# Changing a minibinder against a Nudix hydrolase domain-containing protein

Our target is a Nudix hydrolase domain-containing protein from Actinomycetes.

Target sequence: MAELPRHSVSVAGVVVRDDGRILVIRRADDGRWEPPGGVLELDETFEEGVRREVREETGVAVTVTRLTGVYKNLRRGVVALVFHCTPRTAREVGSSGGASPVDPPVGPRDGEAREVRWMSRDEVERMMLPAYAVRVGDAMARSGVAVRVHDGAVLLDTSAP

Starting binder: SLSEEELRKKFSKLLPPDLKEEERKYLVDVLVNFNIQVEVFKENYNEGKISKDVLKEEVEVLYSVAKNKIEKKGGDKKKALEILKKLKDEILSQ

Every structure and every effect on binding we discuss is computed, not measured.

## Methionine in place of Gln37

We begin with methionine in place of the binder's Gln37, and predicted affinity goes up. Glutamine rests against the target's Gly31, while methionine reaches Arg32 as well, perhaps because a flexible, nonpolar chain settles better there. Elsewhere, binder Asn33 gains a hydrogen bond to target Arg26, and binder Leu62 meets target Leu129. This candidate becomes our incumbent, the best design so far.

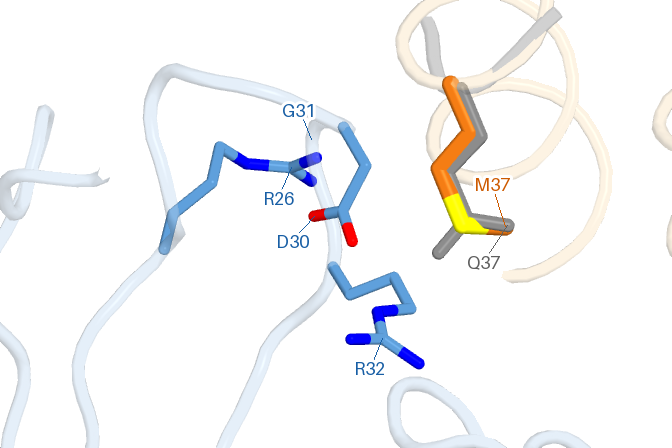
Methionine (orange) replaces Gln37 (gray), with target Arg26, Asp30, Gly31 and Arg32 in blue. Dashes in these pictures mark polar contacts in a single prediction; some don't hold up in repeat predictions, and the text doesn't count them.

## Isoleucine in place of Lys10

The variant with isoleucine in place of Lys10 is predicted to bind much like the incumbent. Neither side chain, on the binder's first helix, holds a contact with the target, so we keep lysine.

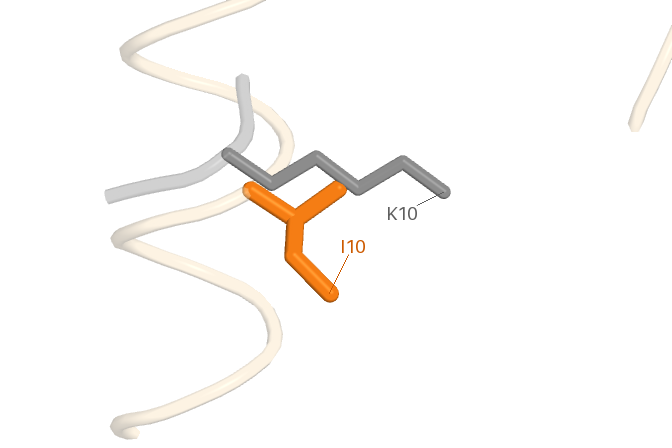
Isoleucine replaces Lys10, with no target residue near enough to show.

## Asparagine in place of Phe41

Asparagine in place of Phe41 improves predicted binding. On the second helix, phenylalanine lies against the target's Asp30, which asparagine only grazes. A charged carboxylate may be a poor neighbor for that greasy ring. Binder Asn33 also gains a hydrogen bond to target Trp33, and binder Val40 reaches target Gly31. We carry this change forward.

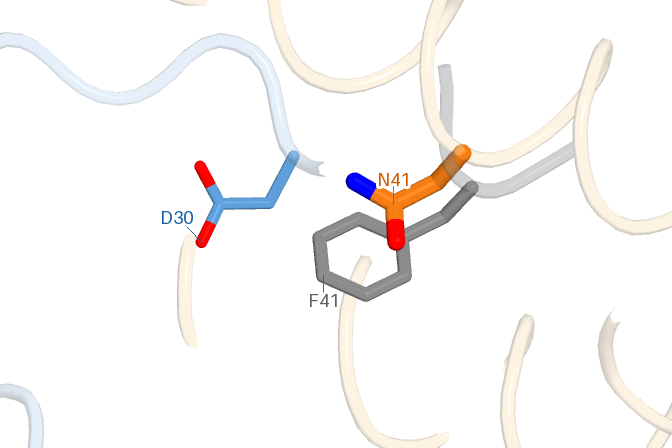
Asparagine replaces Phe41 beside target Asp30.

## Tyrosine in place of Met37

For tyrosine in place of Met37, the prediction is a large setback. Yet tyrosine keeps the target's Gly31 and Arg32, adds Leu129, and hydrogen-bonds to the backbone of Met127. Those contacts don't explain the loss, though a rigid ring may fit awkwardly here. Methionine stays.

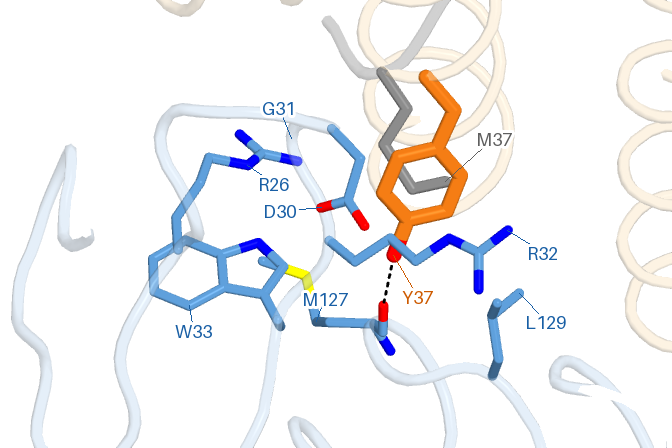
Tyrosine replaces Met37 among target Gly31, Arg32, Met127 and Leu129.

## Aspartate in place of Glu43, arginine in place of Lys69

Carrying aspartate in place of Glu43 and arginine in place of Lys69, the modelled complex appears as stable as the incumbent. Aspartate gives up a marginal contact with target Arg114. Arginine, like lysine, leans on target Arg126 and hydrogen-bonds to the backbone of Glu125, Arg126 and Met128, so either long donor seems to serve. We keep neither change.

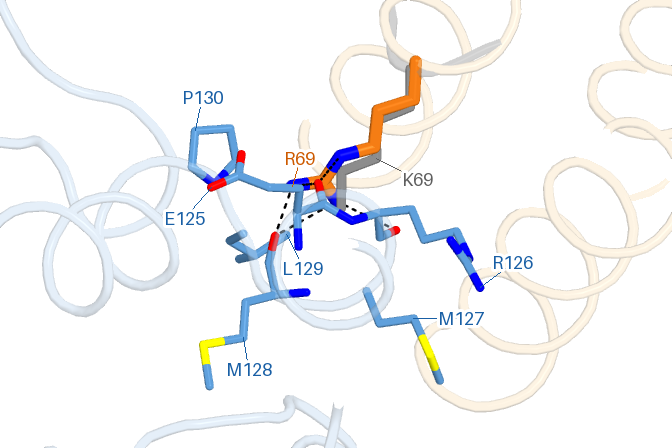
Arginine replaces Lys69 near target Glu125, Arg126 and Met128.

## Isoleucine in place of Leu87

The computed effect of isoleucine in place of Leu87 is neutral. Both residues, on the fourth helix, lack a lasting contact with the target, and the incumbent stands.

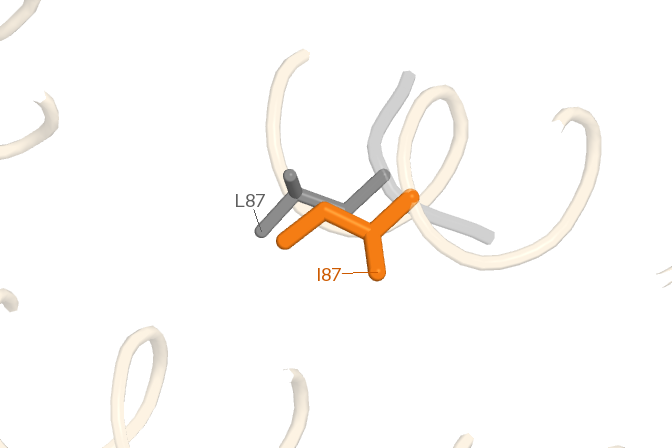
Isoleucine replaces Leu87, with no target residue close enough to draw.

## Glutamate in place of Lys25

With glutamate in place of Lys25, predicted affinity stays flat. Lysine puts a positive charge near the target's Arg126, and glutamate turns that into a salt bridge. Why no gain? The contacts don't tell us, although exposed salt bridges often contribute little. The incumbent is unchanged.

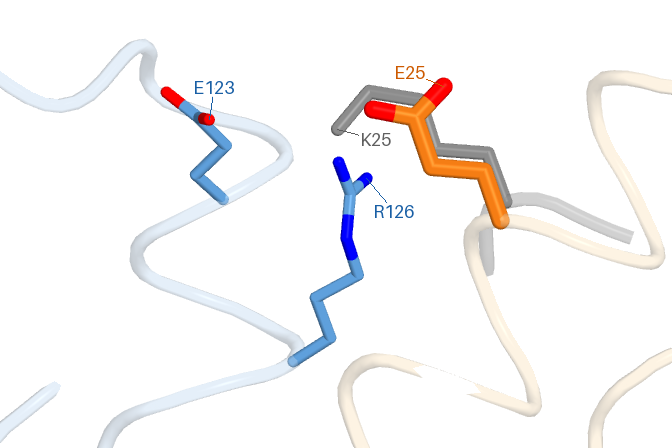
Glutamate replaces Lys25 near target Glu123 and Arg126.

## Lysine in place of Glu43, leucine in place of Glu58

The candidate with lysine in place of Glu43 and leucine in place of Glu58 is a weaker binder in the prediction. Lysine finds no stable partner, and leucine trades a salt bridge to target Arg32 for a glancing touch. Binder Met37 gains target Leu129, but Asn33 loses target Trp33 and Val40 loses target Gly31. The missing bridge is a plausible cause, though we cannot separate the changes. We discard both.

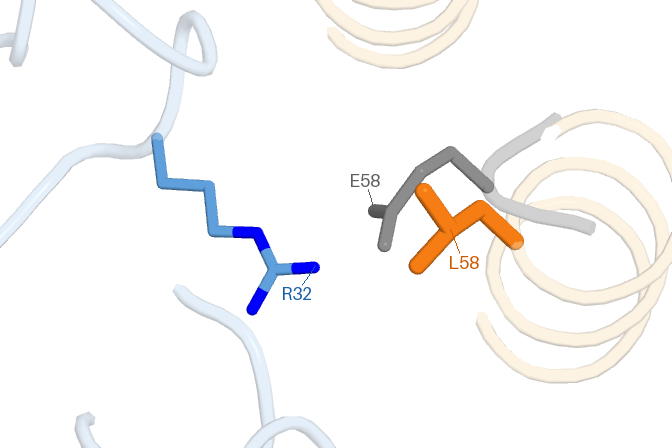
Leucine replaces Glu58 beside target Arg32.

## Leucine in place of Ile36, histidine in place of Met37

Leucine in place of Ile36, together with histidine in place of Met37, greatly weakens predicted binding. Isoleucine sits against the target's Arg26, which leucine hardly reaches, and binder Asn33 loses its hydrogen bond to that arginine. Histidine retains target Gly31 and Arg32, adding a hydrogen bond to the glycine's backbone. Another ring at 37 is suspect, but leucine could be responsible too. The incumbent holds.

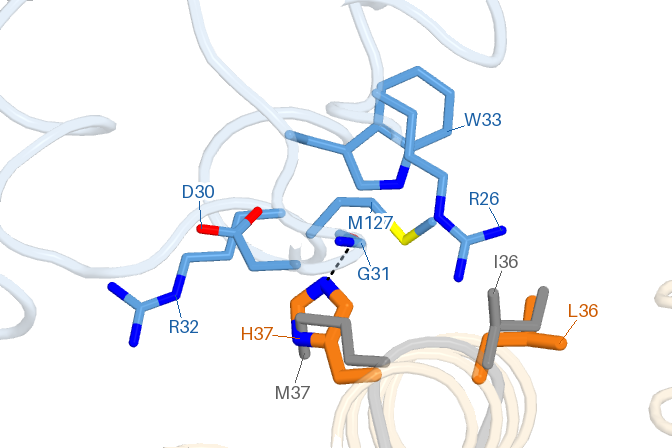
Leucine replaces Ile36 and histidine replaces Met37, near target Arg26, Gly31 and Arg32.

## Aspartate in place of Glu4, glutamine in place of Glu43

Aspartate in place of Glu4 with glutamine in place of Glu43 amounts to a neutral change in the model. The shorter acid loses the salt bridge to target Arg117, but also the unfavorable closeness to target Glu115, and these may offset each other. Glutamine drops the faint contact with target Arg114. Neither goes forward.

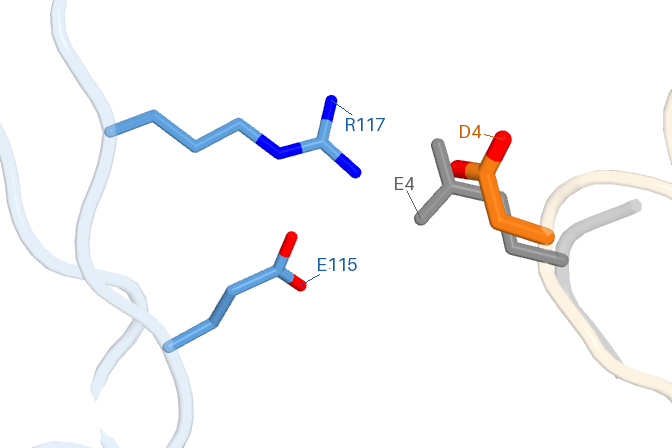
Aspartate replaces Glu4 near target Glu115 and Arg117.

## Proline in place of Gly74

Carrying proline in place of Gly74, the predicted complex looks about as stable as before. Proline restricts the backbone, but this binder loop position engages the target with neither residue. We keep glycine.

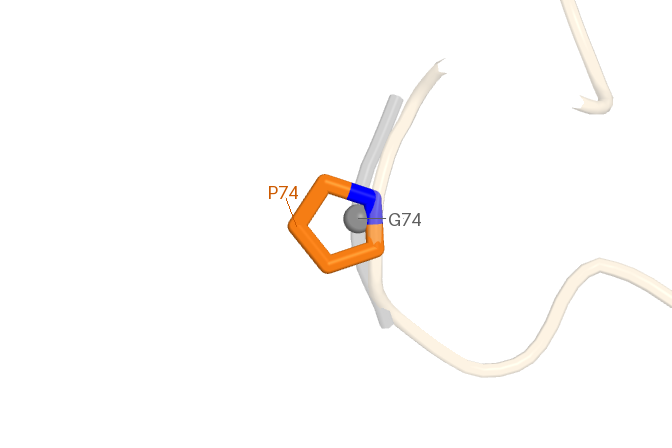
Proline replaces Gly74, with no target residue near enough to appear.

## Phenylalanine in place of Leu27

Phenylalanine in place of Leu27 is computed to be neutral for binding. Neither makes steady contact with the target. The neighboring Tyr26 picks up a hydrogen bond to target Glu125, without evident benefit, so leucine stays.

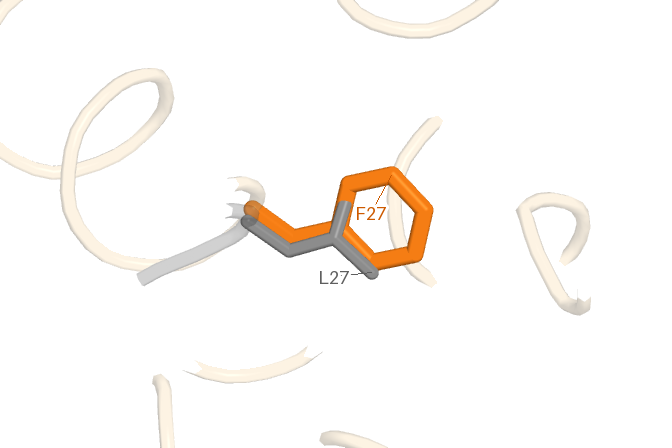
Phenylalanine replaces Leu27, with no target residue in drawing range.

## Glutamate in place of Lys25, alanine in place of Asn33

With glutamate in place of Lys25 and alanine in place of Asn33, predicted affinity rises. Glutamate removes the like charge near target Arg126, this time scarcely touching it. Alanine gives up hydrogen bonds to the target's Arg26, Trp33 and Met127 backbone, yet still nestles against Met127, while binder Met37 reaches target Leu129.

Glutamate alone was neutral, which points to alanine, at least in this pairing. Perhaps those hydrogen bonds never repaid the cost of stripping water from asparagine, and a small, helix-friendly residue sits better. Both changes enter the incumbent.

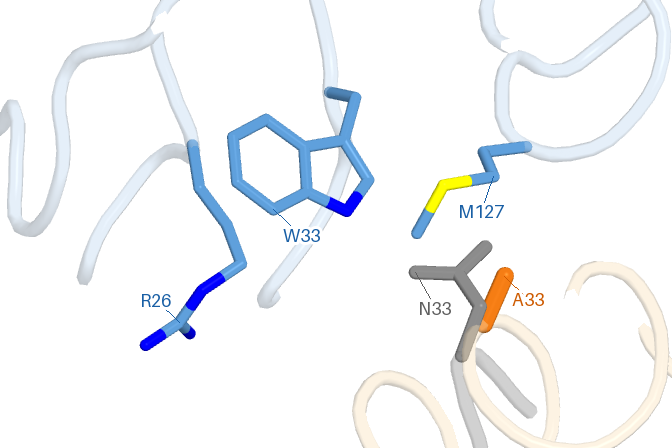
Alanine replaces Asn33 near target Arg26, Trp33 and Met127.

## Lysine in place of Glu4, tyrosine in place of Val30

The variant with lysine in place of Glu4 and tyrosine in place of Val30 is predicted to be a far weaker binder. In the incumbent, Glu4 pairs with target Arg117 and Val30 rests on target Arg126. Lysine might repel the former, or tyrosine crowd the latter, but the model cannot place this candidate reliably, so these remain guesses. We drop both.

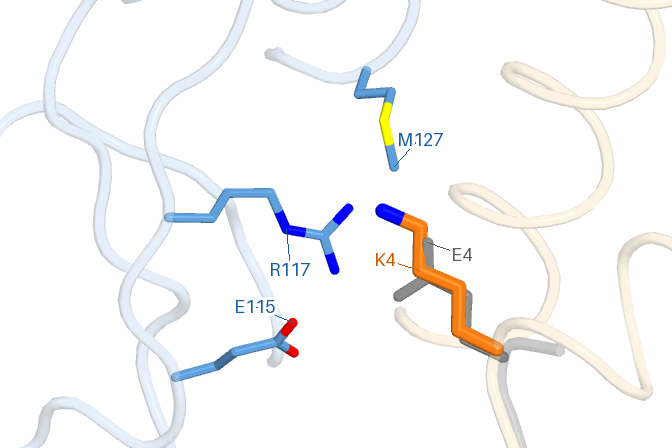
Lysine replaces Glu4 near target Glu115 and Arg117, with the variant laid onto the earlier design's pose.

## Asparagine in place of Ala33, alanine in place of Leu62

Asparagine in place of Ala33 with alanine in place of Leu62 weakens predicted binding. Asparagine recovers its hydrogen bonds, and binder Val40, Asn41 and Glu43 gain contacts around target Asp30 and Arg114. However, both position 62 and Met37 lose touch with target Leu129. That nonpolar packing may outweigh the gains, though either change could contribute. We keep the incumbent.

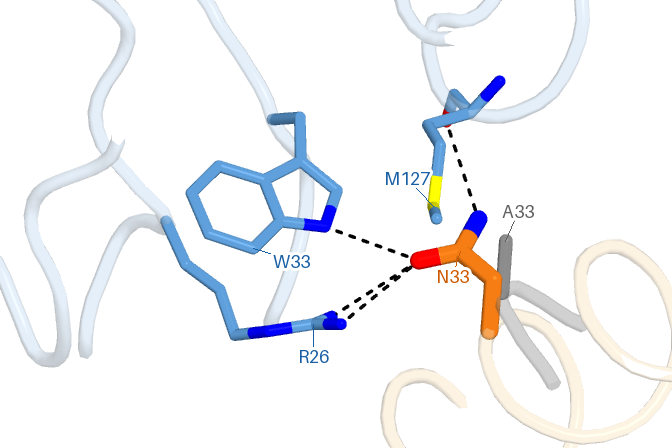
Asparagine replaces Ala33 near target Arg26, Trp33 and Met127.

## Alanine in place of Val40

For alanine in place of Val40, the computed verdict is neutral. Valine covers the target's Asp30 and Gly31, and alanine only Asp30, suggesting that the glycine contact is dispensable. Valine remains.

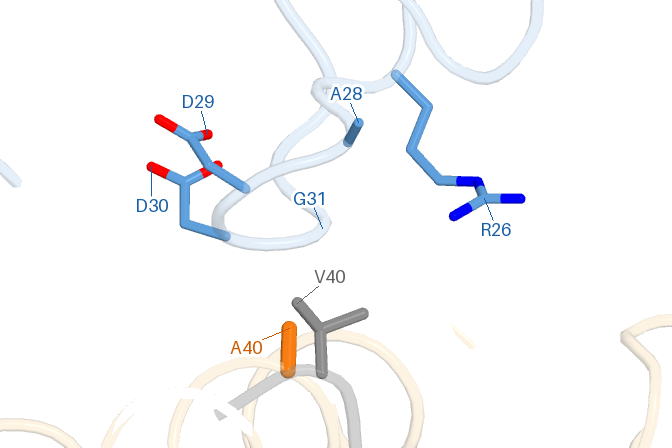
Alanine replaces Val40 near target Asp29, Asp30 and Gly31.

## Serine in place of Asn44

Carrying serine in place of Asn44, the modelled complex seems as stable as the incumbent. Both hydrogen-bond to the backbone of target Asp29, so either small polar residue appears adequate. Binder Asn41 adds a bond to the backbone of target Asp30, to no clear advantage. We retain Asn44.

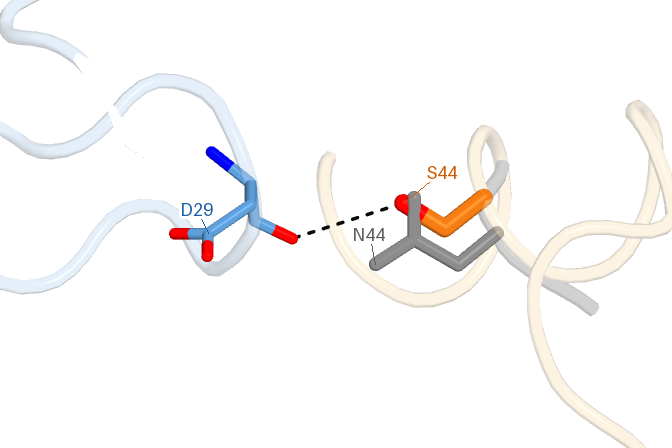
Serine replaces Asn44 beside target Asp29.

## The resulting binder

Our best design carries Glu25, Ala33, Met37 and Asn41. It is predicted to bind far better than the starting binder, with a confidently modelled interface.

Final sequence: SLSEEELRKKFSKLLPPDLKEEEREYLVDVLVAFNIMVEVNKENYNEGKISKDVLKEEVEVLYSVAKNKIEKKGGDKKKALEILKKLKDEILSQ

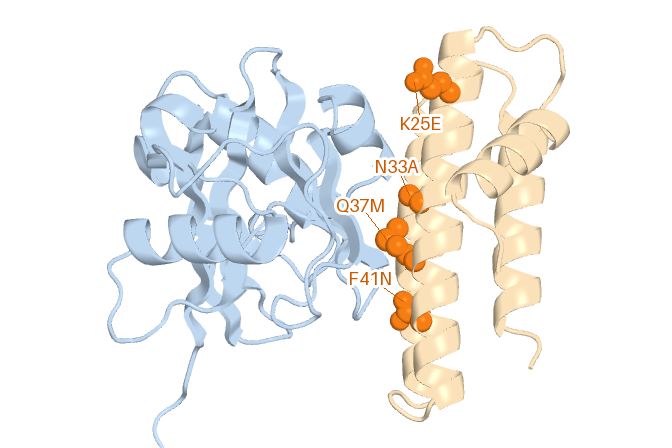
The final complex shows the target in pale blue, the binder in pale orange, and side chains that differ from the start as orange spheres.

So what does this target want? The predictions favor nonpolar packing from the binder's second and third helices: small Ala33 against target Met127, flexible Met37 across target Gly31, Arg32 and Leu129, and Leu62 and Val65 on that same leucine. They favor asparagine over phenylalanine at 41, beside target Asp30.

Around these, the favored design keeps Ile36 on target Arg26, Tyr26 and Val30 on target Arg126, and the acids Asp29 and Glu58 paired with target Arg126 and Arg32, respectively, though none is tested alone. The target's backbone takes hydrogen bonds from lysine or arginine at 69, and from asparagine or serine at 44.

The predictions argue against tyrosine at 37 and, less certainly because the changes come in pairs, against histidine there, leucine at 36 or 58, alanine at 62, and lysine at 4 with tyrosine at 30. Changes away from the interface make little computed difference, and an extra hydrogen bond or salt bridge does not, by itself, promise better predicted binding.